Biochemist: The target is a zinc ribbon domain-containing protein.

Target sequence: MTSEAAVPPIEVPCPQCAVPVEPESLRCPSCREDLAALVRLRYAGRIDYNEALAAVRAGDDPSALVLLRRALAAEPGLLPARELLAAVEARLGV

Starting minibinder: NSSSSSRSARRRRRLRRFILMIGTFIAEYSPSPEAKRYAREVLEVAGSDERKVMRLLRKLYRALGRDPYYREGFKELWRKYLGTDFEEALRRQ

Here is the predicted structure of the unmutated complex.
């Protein structure tokens, strides 16, 4: 599955400076705080979705199921994950 | 090199930075109204004594429940700023 609707820009403002993180360094351009952990947390659902795609391609639907349910707990509106979950659930009979 | 007073000041600064990072993020993005409420509370008292802050951080951590992202992110950020494991820090309280 290749959906363009699921790829967001990096929109994590620095909690101290309120300016957006630099995409390349994952640091605040003003105070240089390392925001990588917050970026990962902000987009954790997308990360799990991508891992679920890899699991499906490897034939590991049980792992994909766990990852997709986690992704949707974080981002309920992540449409590509909803669609893939439905397909995986159908194959597994759940 | 560091005196006791200097070490306490550095720890207080690191604790405030931790609270600012995770608290602001949870208050903005968490799907849990309870977690958002505790995040706002701990942000308001970030300069208070550590016992008061730790009591609120425990409540916040519990309110994250079984959310695999926020609990792991919380622990990762605690280790980054405070250098220890958060659950061990709670046990010392």
């Amino acid at each position: 599955m290749t959906s363009e609707a699921a790829v967001p820009p990096i929109e994590v403002p620095c909690p101290q400076c309120a300016v957006p993180v630099e995409p390349e360094s994952l640091r605040c351009p003003s105070c240089r705080e390392d925001l990588a952990a917050l970026v990962r947390l902000r987009y954790a659902g997308r990360i799990d979705y991508n891992e679920a795609l890899a699991a499906v391609r490897a034939g590991d639907d049980p792992s994909a199921l766990v990852l997709l349910r986690r992704a949707l707990a974080a981002e309920p509106g992540l449409l590509p994950a909803r669609e893939l979950l439905a397909a995986v659930e159908a194959r597994l009979g759940v | 090199n560091s005196s006791s007073s200097s070490r306490s000041a550095r720890r207080r600064r690191r604790l405030r930075r931790f609270i600012l990072m995770i608290g602001t993020f949870i208050a903005e993005y968490s799907p849990s109204p309870e977690a958002k409420r505790y995040a706002r509370e701990v942000l308001e008292v970030a300069g208070s004594d550590e016992r008061k802050v730790m009591r609120l951080l425990r409540k916040l951590y519990r309110a994250l429940g079984r959310d695999p992202y926020y609990r792991e992110g919380f622990k990762e950020l605690w280790r980054k700023y405070l250098g220890t494991d958060f659950e061990e820090a709670l046990r010392r309280q």

Structural biologist: All structures and binding changes here are computed predictions, not laboratory measurements.

Biochemist: Binder Glu76, in helix 4, rests on target Ala37 and forms a salt bridge with target Arg40. Could you tell me whether Glu76→Pro tends to improve or spoil binding?

Structural biologist: It tends to spoil predicted binding, so the starting design remains the parent, on which replacements are made. Proline holds no steady target contact and, lacking a backbone NH, probably disturbs the helix.

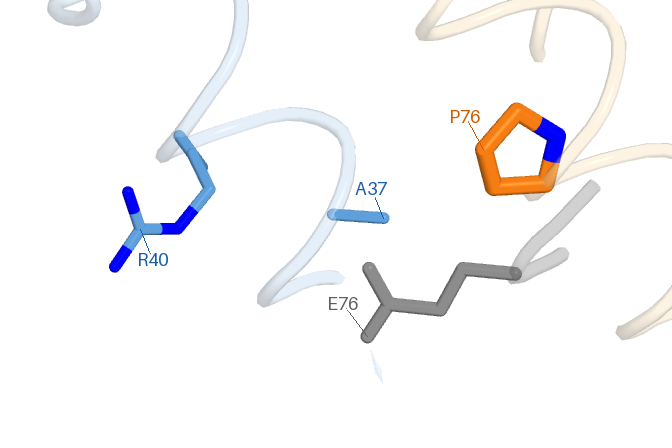
Glu76→Pro beside target Ala37 and Arg40, with the old side chain gray, the new one orange and target residues blue. The close-ups each come from a single predicted structure, whose polar contacts are dashed; the text goes by what most predictions agree on, which may be fewer bonds.

Biochemist: Binder Tyr69, in helix 4, lies against target Ala44, Asp48, Arg70 and Ala74, hydrogen-bonding to Asp48 and the backbones of Ala44, Arg70 and Ala71. Describe the effect of Tyr69→Phe.

Structural biologist: Predicted affinity falls sharply. The binder can no longer be placed reliably. Only the hydroxyl is removed, suggesting that this site needs a hydrogen-bonding group.

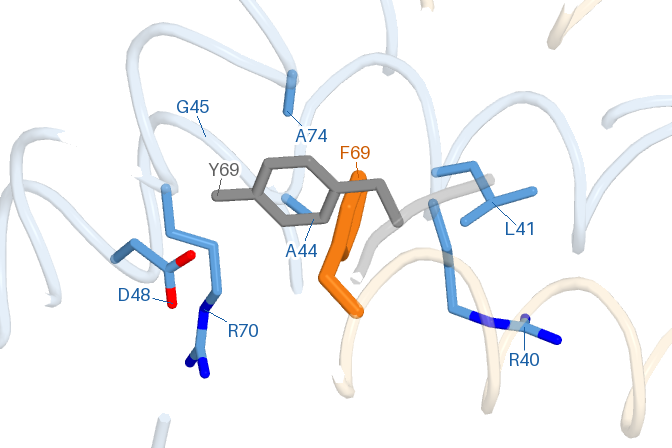
Tyr69→Phe among target residues including Ala44, Asp48, Arg70 and Ala74.

Biochemist: In helix 1, binder Leu20 touches target Pro15 and Gln16. Is the Leu20→Ile design predicted to bind more strongly?

Structural biologist: No, it appears comparable, and the parent stays. Isoleucine keeps target Pro15 while binder Met21 picks up Gln16, which may compensate.

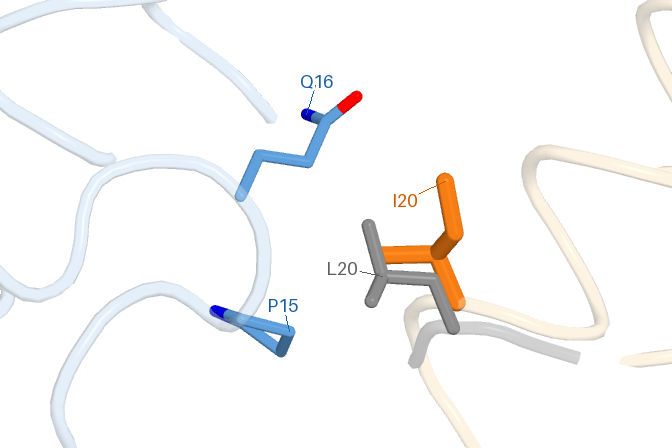
Leu20→Ile beside target Pro15 and Gln16.

Biochemist: Binder Thr24, one turn along, also meets target Pro15. Thr24→Val would impair recognition. True?

Structural biologist: Not true; predicted recognition stays steady, and threonine is retained. Valine still touches Pro15, though binder Pro68 loses target Arg70. Shape seems to matter more here than the hydroxyl.

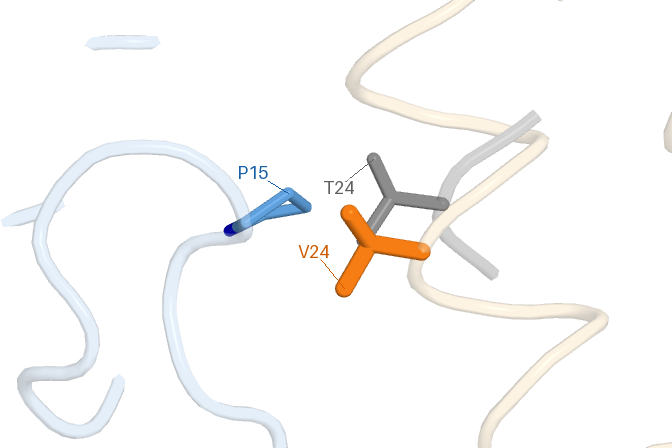
Thr24→Val beside target Pro15.

Biochemist: Back to binder Tyr69, with its hydrogen bonds to target Asp48 and the nearby backbone. Does Tyr69→Asn improve binding?

Structural biologist: Yes, predicted binding improves greatly, and this design becomes the parent. Asparagine touches target Ala44 and hydrogen-bonds to Asp48 and Arg70. Binder Pro31 and Asp67 now reach target Pro76 and Ala73, respectively, and binder Glu72 forms a salt bridge with target Arg70. A shorter polar side chain may let its neighbors settle closer.

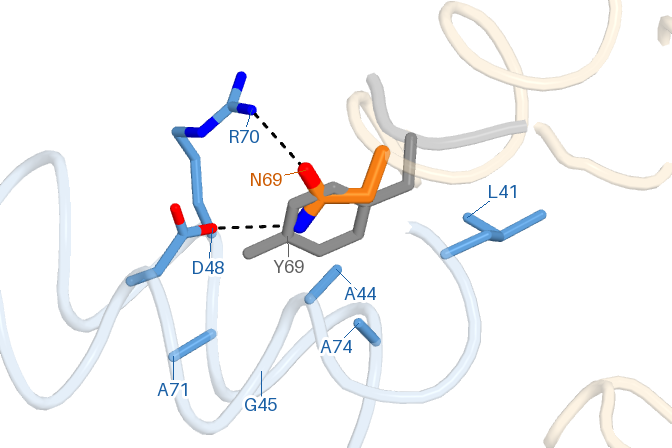
Tyr69→Asn among target residues including Ala44, Asp48 and Arg70.

Biochemist: Binder Lys80, in helix 4, forms a salt bridge with target Asp34 and hydrogen-bonds to its backbone. Would you say Lys80→Gln tends to improve or spoil binding?

Structural biologist: It spoils predicted binding badly. Glutamine keeps the backbone hydrogen bond but cannot form the salt bridge, which points to the importance of the positive charge.

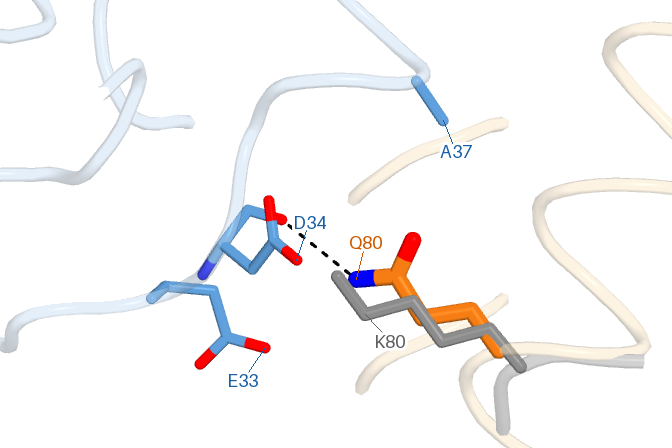
Lys80→Gln near target Glu33, Asp34 and Ala37.

Biochemist: The parent's Asn69 touches target Ala44 and hydrogen-bonds to Asp48 and Arg70. Describe what follows from Asn69→Met.

Structural biologist: Predicted affinity drops steeply. Methionine retains Ala44 but neither hydrogen bond. Binder Arg17 gains a hydrogen bond to target Gln16, but binder Glu72 and Leu77 lose target Arg70 and Leu38. Like phenylalanine, methionine probably leaves polar partners unsatisfied.

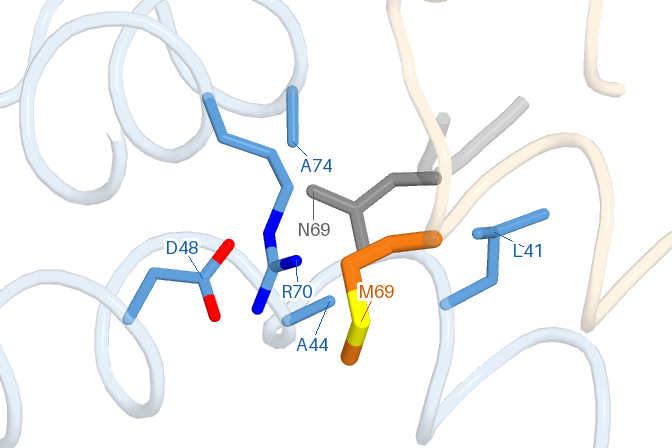
Asn69→Met among target residues including Ala44, Asp48 and Arg70.

Biochemist: Binder Lys80 pairs with target Asp34. Is the Lys80→Ala design predicted to bind more strongly?

Structural biologist: No, it is predicted to bind far more weakly. Alanine makes no lasting contact, presumably being too short and uncharged, and binder Asp67 loses target Ala73.

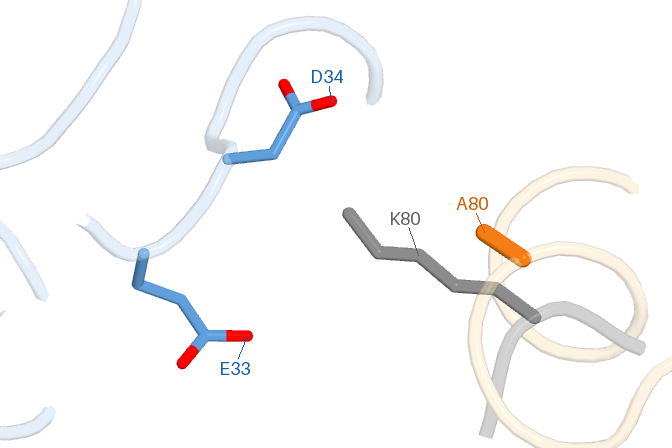
Lys80→Ala near target Glu33 and Asp34.

Biochemist: Binder Phe25, in helix 1, nestles against target Leu38, Leu41 and Arg42. Phe25→Gln would impair recognition. True?

Structural biologist: True, predicted recognition is severely impaired. Glutamine keeps both leucines but loses Arg42. Binder Thr24, Pro31 and Asp67 also lose contacts, although binder Met21 gains target Gln16. A polar amide probably suits this greasy patch poorly.

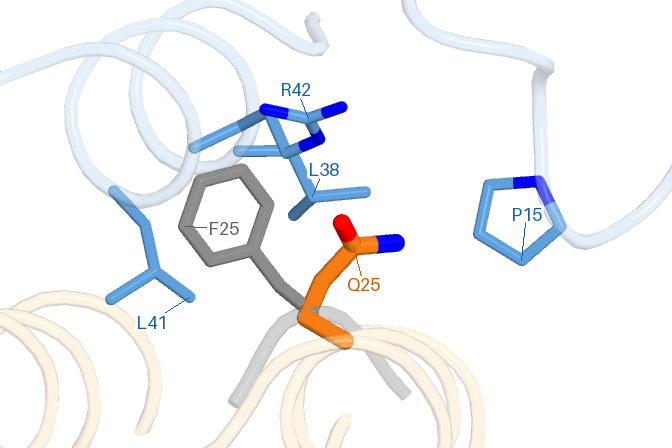
Phe25→Gln beside target Pro15, Leu38, Leu41 and Arg42.

Biochemist: Binder Tyr81, in helix 4, leans on target Glu33 and hydrogen-bonds to it. Does Tyr81→Ile improve binding?

Structural biologist: No, it makes predicted binding much worse. Isoleucine finds no steady partner. Binder Phe25 and Tyr29 gain target Val12 and Pro13, but binder Leu20 and Pro31 lose their contacts, and binder Asp67 approaches the like-charged target Asp48. Losing the Glu33 anchor may let the binder shift.

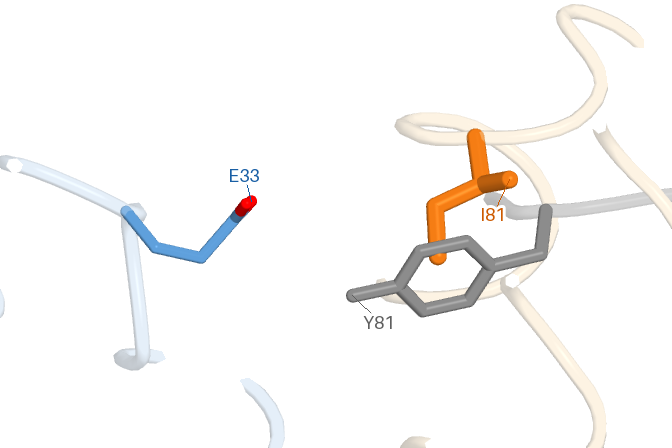
Tyr81→Ile near target Glu33.

Biochemist: Could you tell me whether a polar replacement, Tyr81→Asn, helps or hurts where that tyrosine meets target Glu33?

Structural biologist: It hurts predicted binding greatly. Asparagine has no stable contact either, and binder Leu20, Pro31 and Asp67 lose some packing. Polarity without tyrosine's reach seems insufficient.

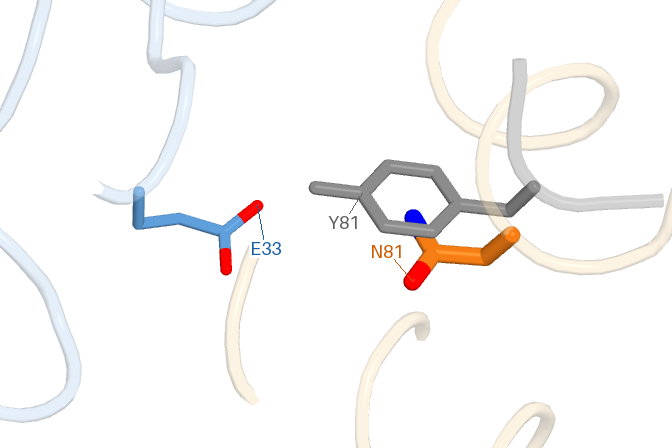
Tyr81→Asn near target Glu33.

Biochemist: Return to binder Phe25, against target Leu38, Leu41 and Arg42. Describe the change with Phe25→Leu.

Structural biologist: Predicted affinity holds steady, and the parent keeps phenylalanine. Leucine touches the same residues; binder Met21 gains target Gln16 and Leu35, while binder Leu77 loses target Leu38. Hydrophobic bulk apparently suffices without an aromatic ring.

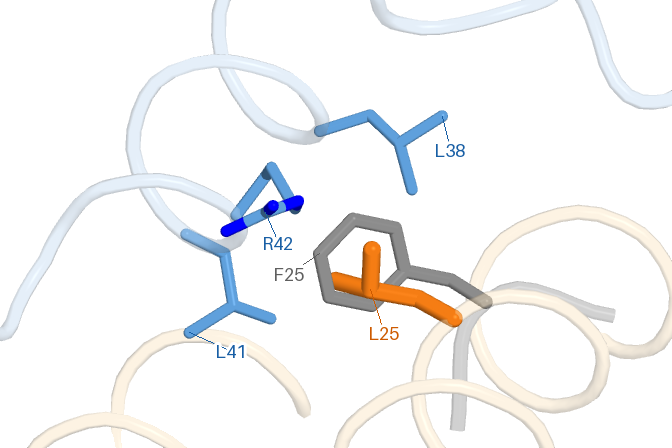
Phe25→Leu beside target Leu38, Leu41 and Arg42.

Biochemist: Pro31, in a binder loop, touches target Pro76. Is the Pro31→Tyr design predicted to bind more strongly?

Structural biologist: No, it appears comparable, so proline stays. Tyrosine reaches target Ala74 as well as Pro76, but the added contact seems to contribute little.

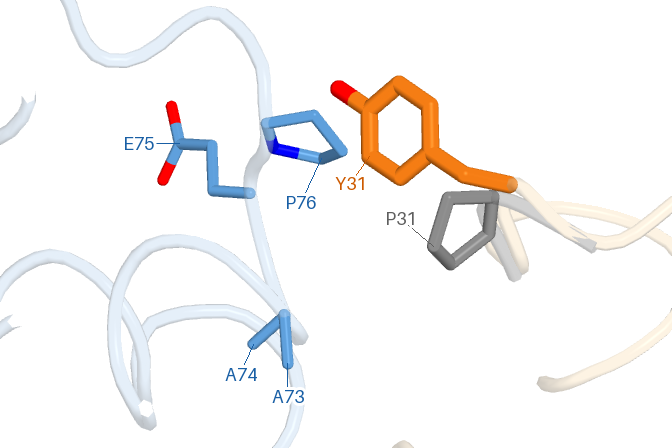
Pro31→Tyr near target Ala73, Ala74, Glu75 and Pro76.

Biochemist: Lys80→Gly removes the binder side chain paired with target Asp34. That would impair recognition. True?

Structural biologist: True, predicted recognition suffers greatly. Glycine has no consistent target contact, and binder Pro31 loses target Pro76. Glycine may loosen the helix, but lost charge is the likely cause shared with glutamine and alanine.

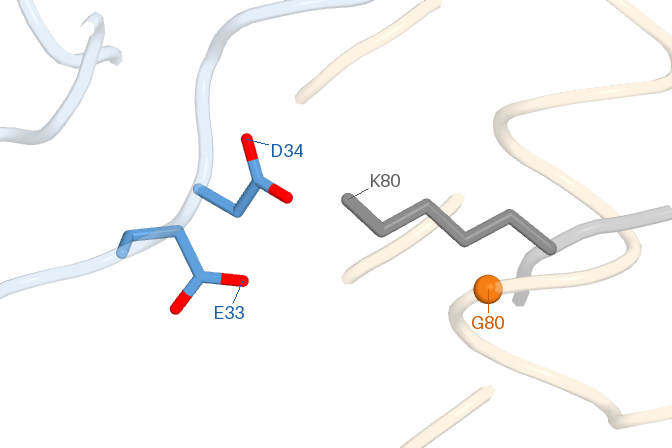
Lys80→Gly near target Glu33 and Asp34.

Biochemist: Binder Asp67, in the loop before helix 4, rests on target Ala73. Does Asp67→Ile improve binding?

Structural biologist: Yes, predicted binding improves, and this design, which also carries Asn69, becomes the parent. Isoleucine sits against target Ala74 instead. A nonpolar side chain probably suits that alanine surface better, and removing a negative charge may ease repulsion from target Asp48.

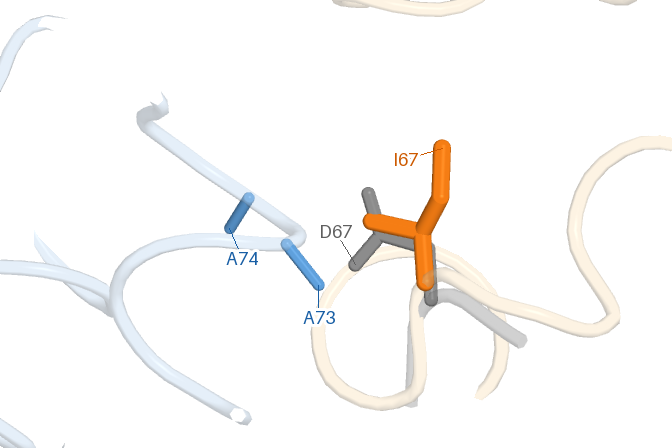
Asp67→Ile beside target Ala73 and Ala74.

Biochemist: Binder Glu76 still touches target Ala37 and pairs with Arg40. Would you say Glu76→Phe tends to improve or spoil binding?

Structural biologist: It seems to do neither in the prediction, so glutamate stays. Phenylalanine keeps Ala37 without the salt bridge, and binder Leu77 loses target Leu38. The bridge thus looks dispensable, and proline's penalty more likely reflects helix distortion or lost packing.

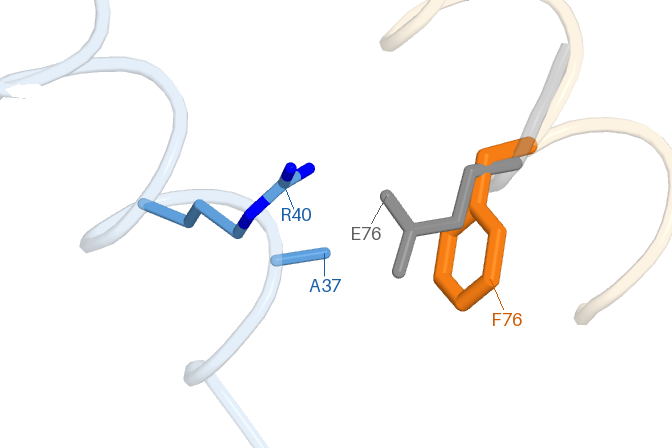
Glu76→Phe beside target Ala37 and Arg40.

Biochemist: Arg66, in a binder loop, only grazes target Ala73. Describe the effect of Arg66→Tyr.

Structural biologist: Predicted affinity is about level, and the parent stands. Tyrosine also just brushes Ala73, so this position is probably too peripheral to matter much.

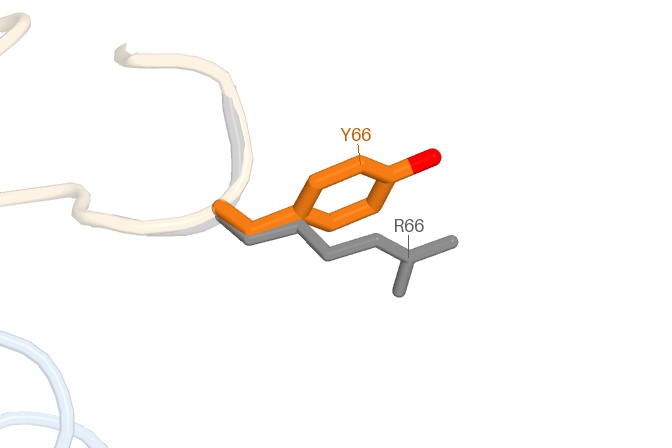
Arg66→Tyr, with no target residue near enough to be drawn.

Biochemist: Binder Tyr70, in helix 4, lies against target Leu41 and Ala74. Is the Tyr70→Leu design predicted to bind more strongly?

Structural biologist: No, it is expected to bind far more weakly. Leucine scarcely reaches Leu41. Binder Ile67 and Glu76 lose target Ala74 and Ala37, and binder Tyr29 loses its hydrogen bond to the backbone of target Glu11. The larger ring may be needed to span this gap and seat its neighbors.

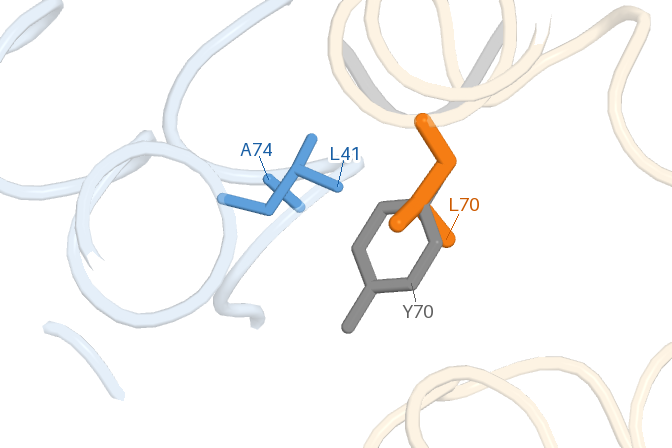
Tyr70→Leu beside target Leu41 and Ala74.

Biochemist: Which design is best overall?

Structural biologist: The one carrying Tyr69→Asn and Asp67→Ile. Its modelled interface is confident, and its predicted binding is far better than the starting design's.

Final sequence: NSSSSSRSARRRRRLRRFILMIGTFIAEYSPSPEAKRYAREVLEVAGSDERKVMRLLRKLYRALGRIPNYREGFKELWRKYLGTDFEEALRRQ

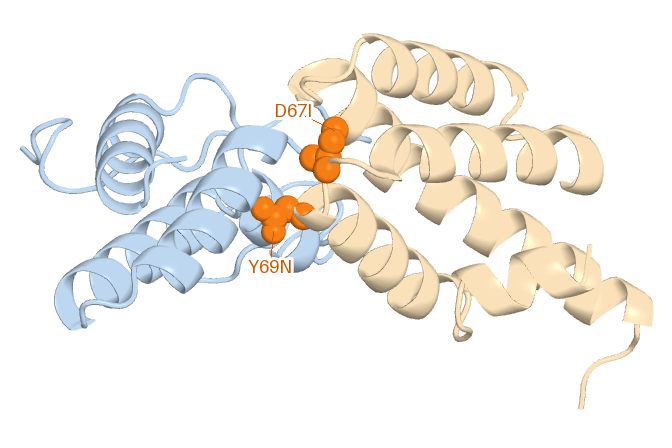
The final complex, with the target pale blue, the binder pale orange and side chains that differ from the start as orange spheres.

Biochemist: So what does this target want from a binder?

Structural biologist: The predictions favor well-matched polar anchors on binder helix 4: a compact hydrogen-bonding Asn69 for target Asp48 and Arg70, a positive Lys80 for target Asp34, and a long hydrogen-bond donor, Tyr81, for target Glu33.

They also favor hydrophobic packing: phenylalanine or leucine at binder position 25 against target Leu38 and Leu41, the ring of binder Tyr70 across target Leu41 and Ala74, and binder Ile67 on target Ala74. Binder positions 20, 24, 31 and 66 tolerate the replacements tried without clear gain, and position 76 accepts phenylalanine.

In the binder, they argue against purely nonpolar side chains at 69, neutral ones at 80, smaller ones at 70 or 81, a polar amide at 25, and proline within the helix at 76.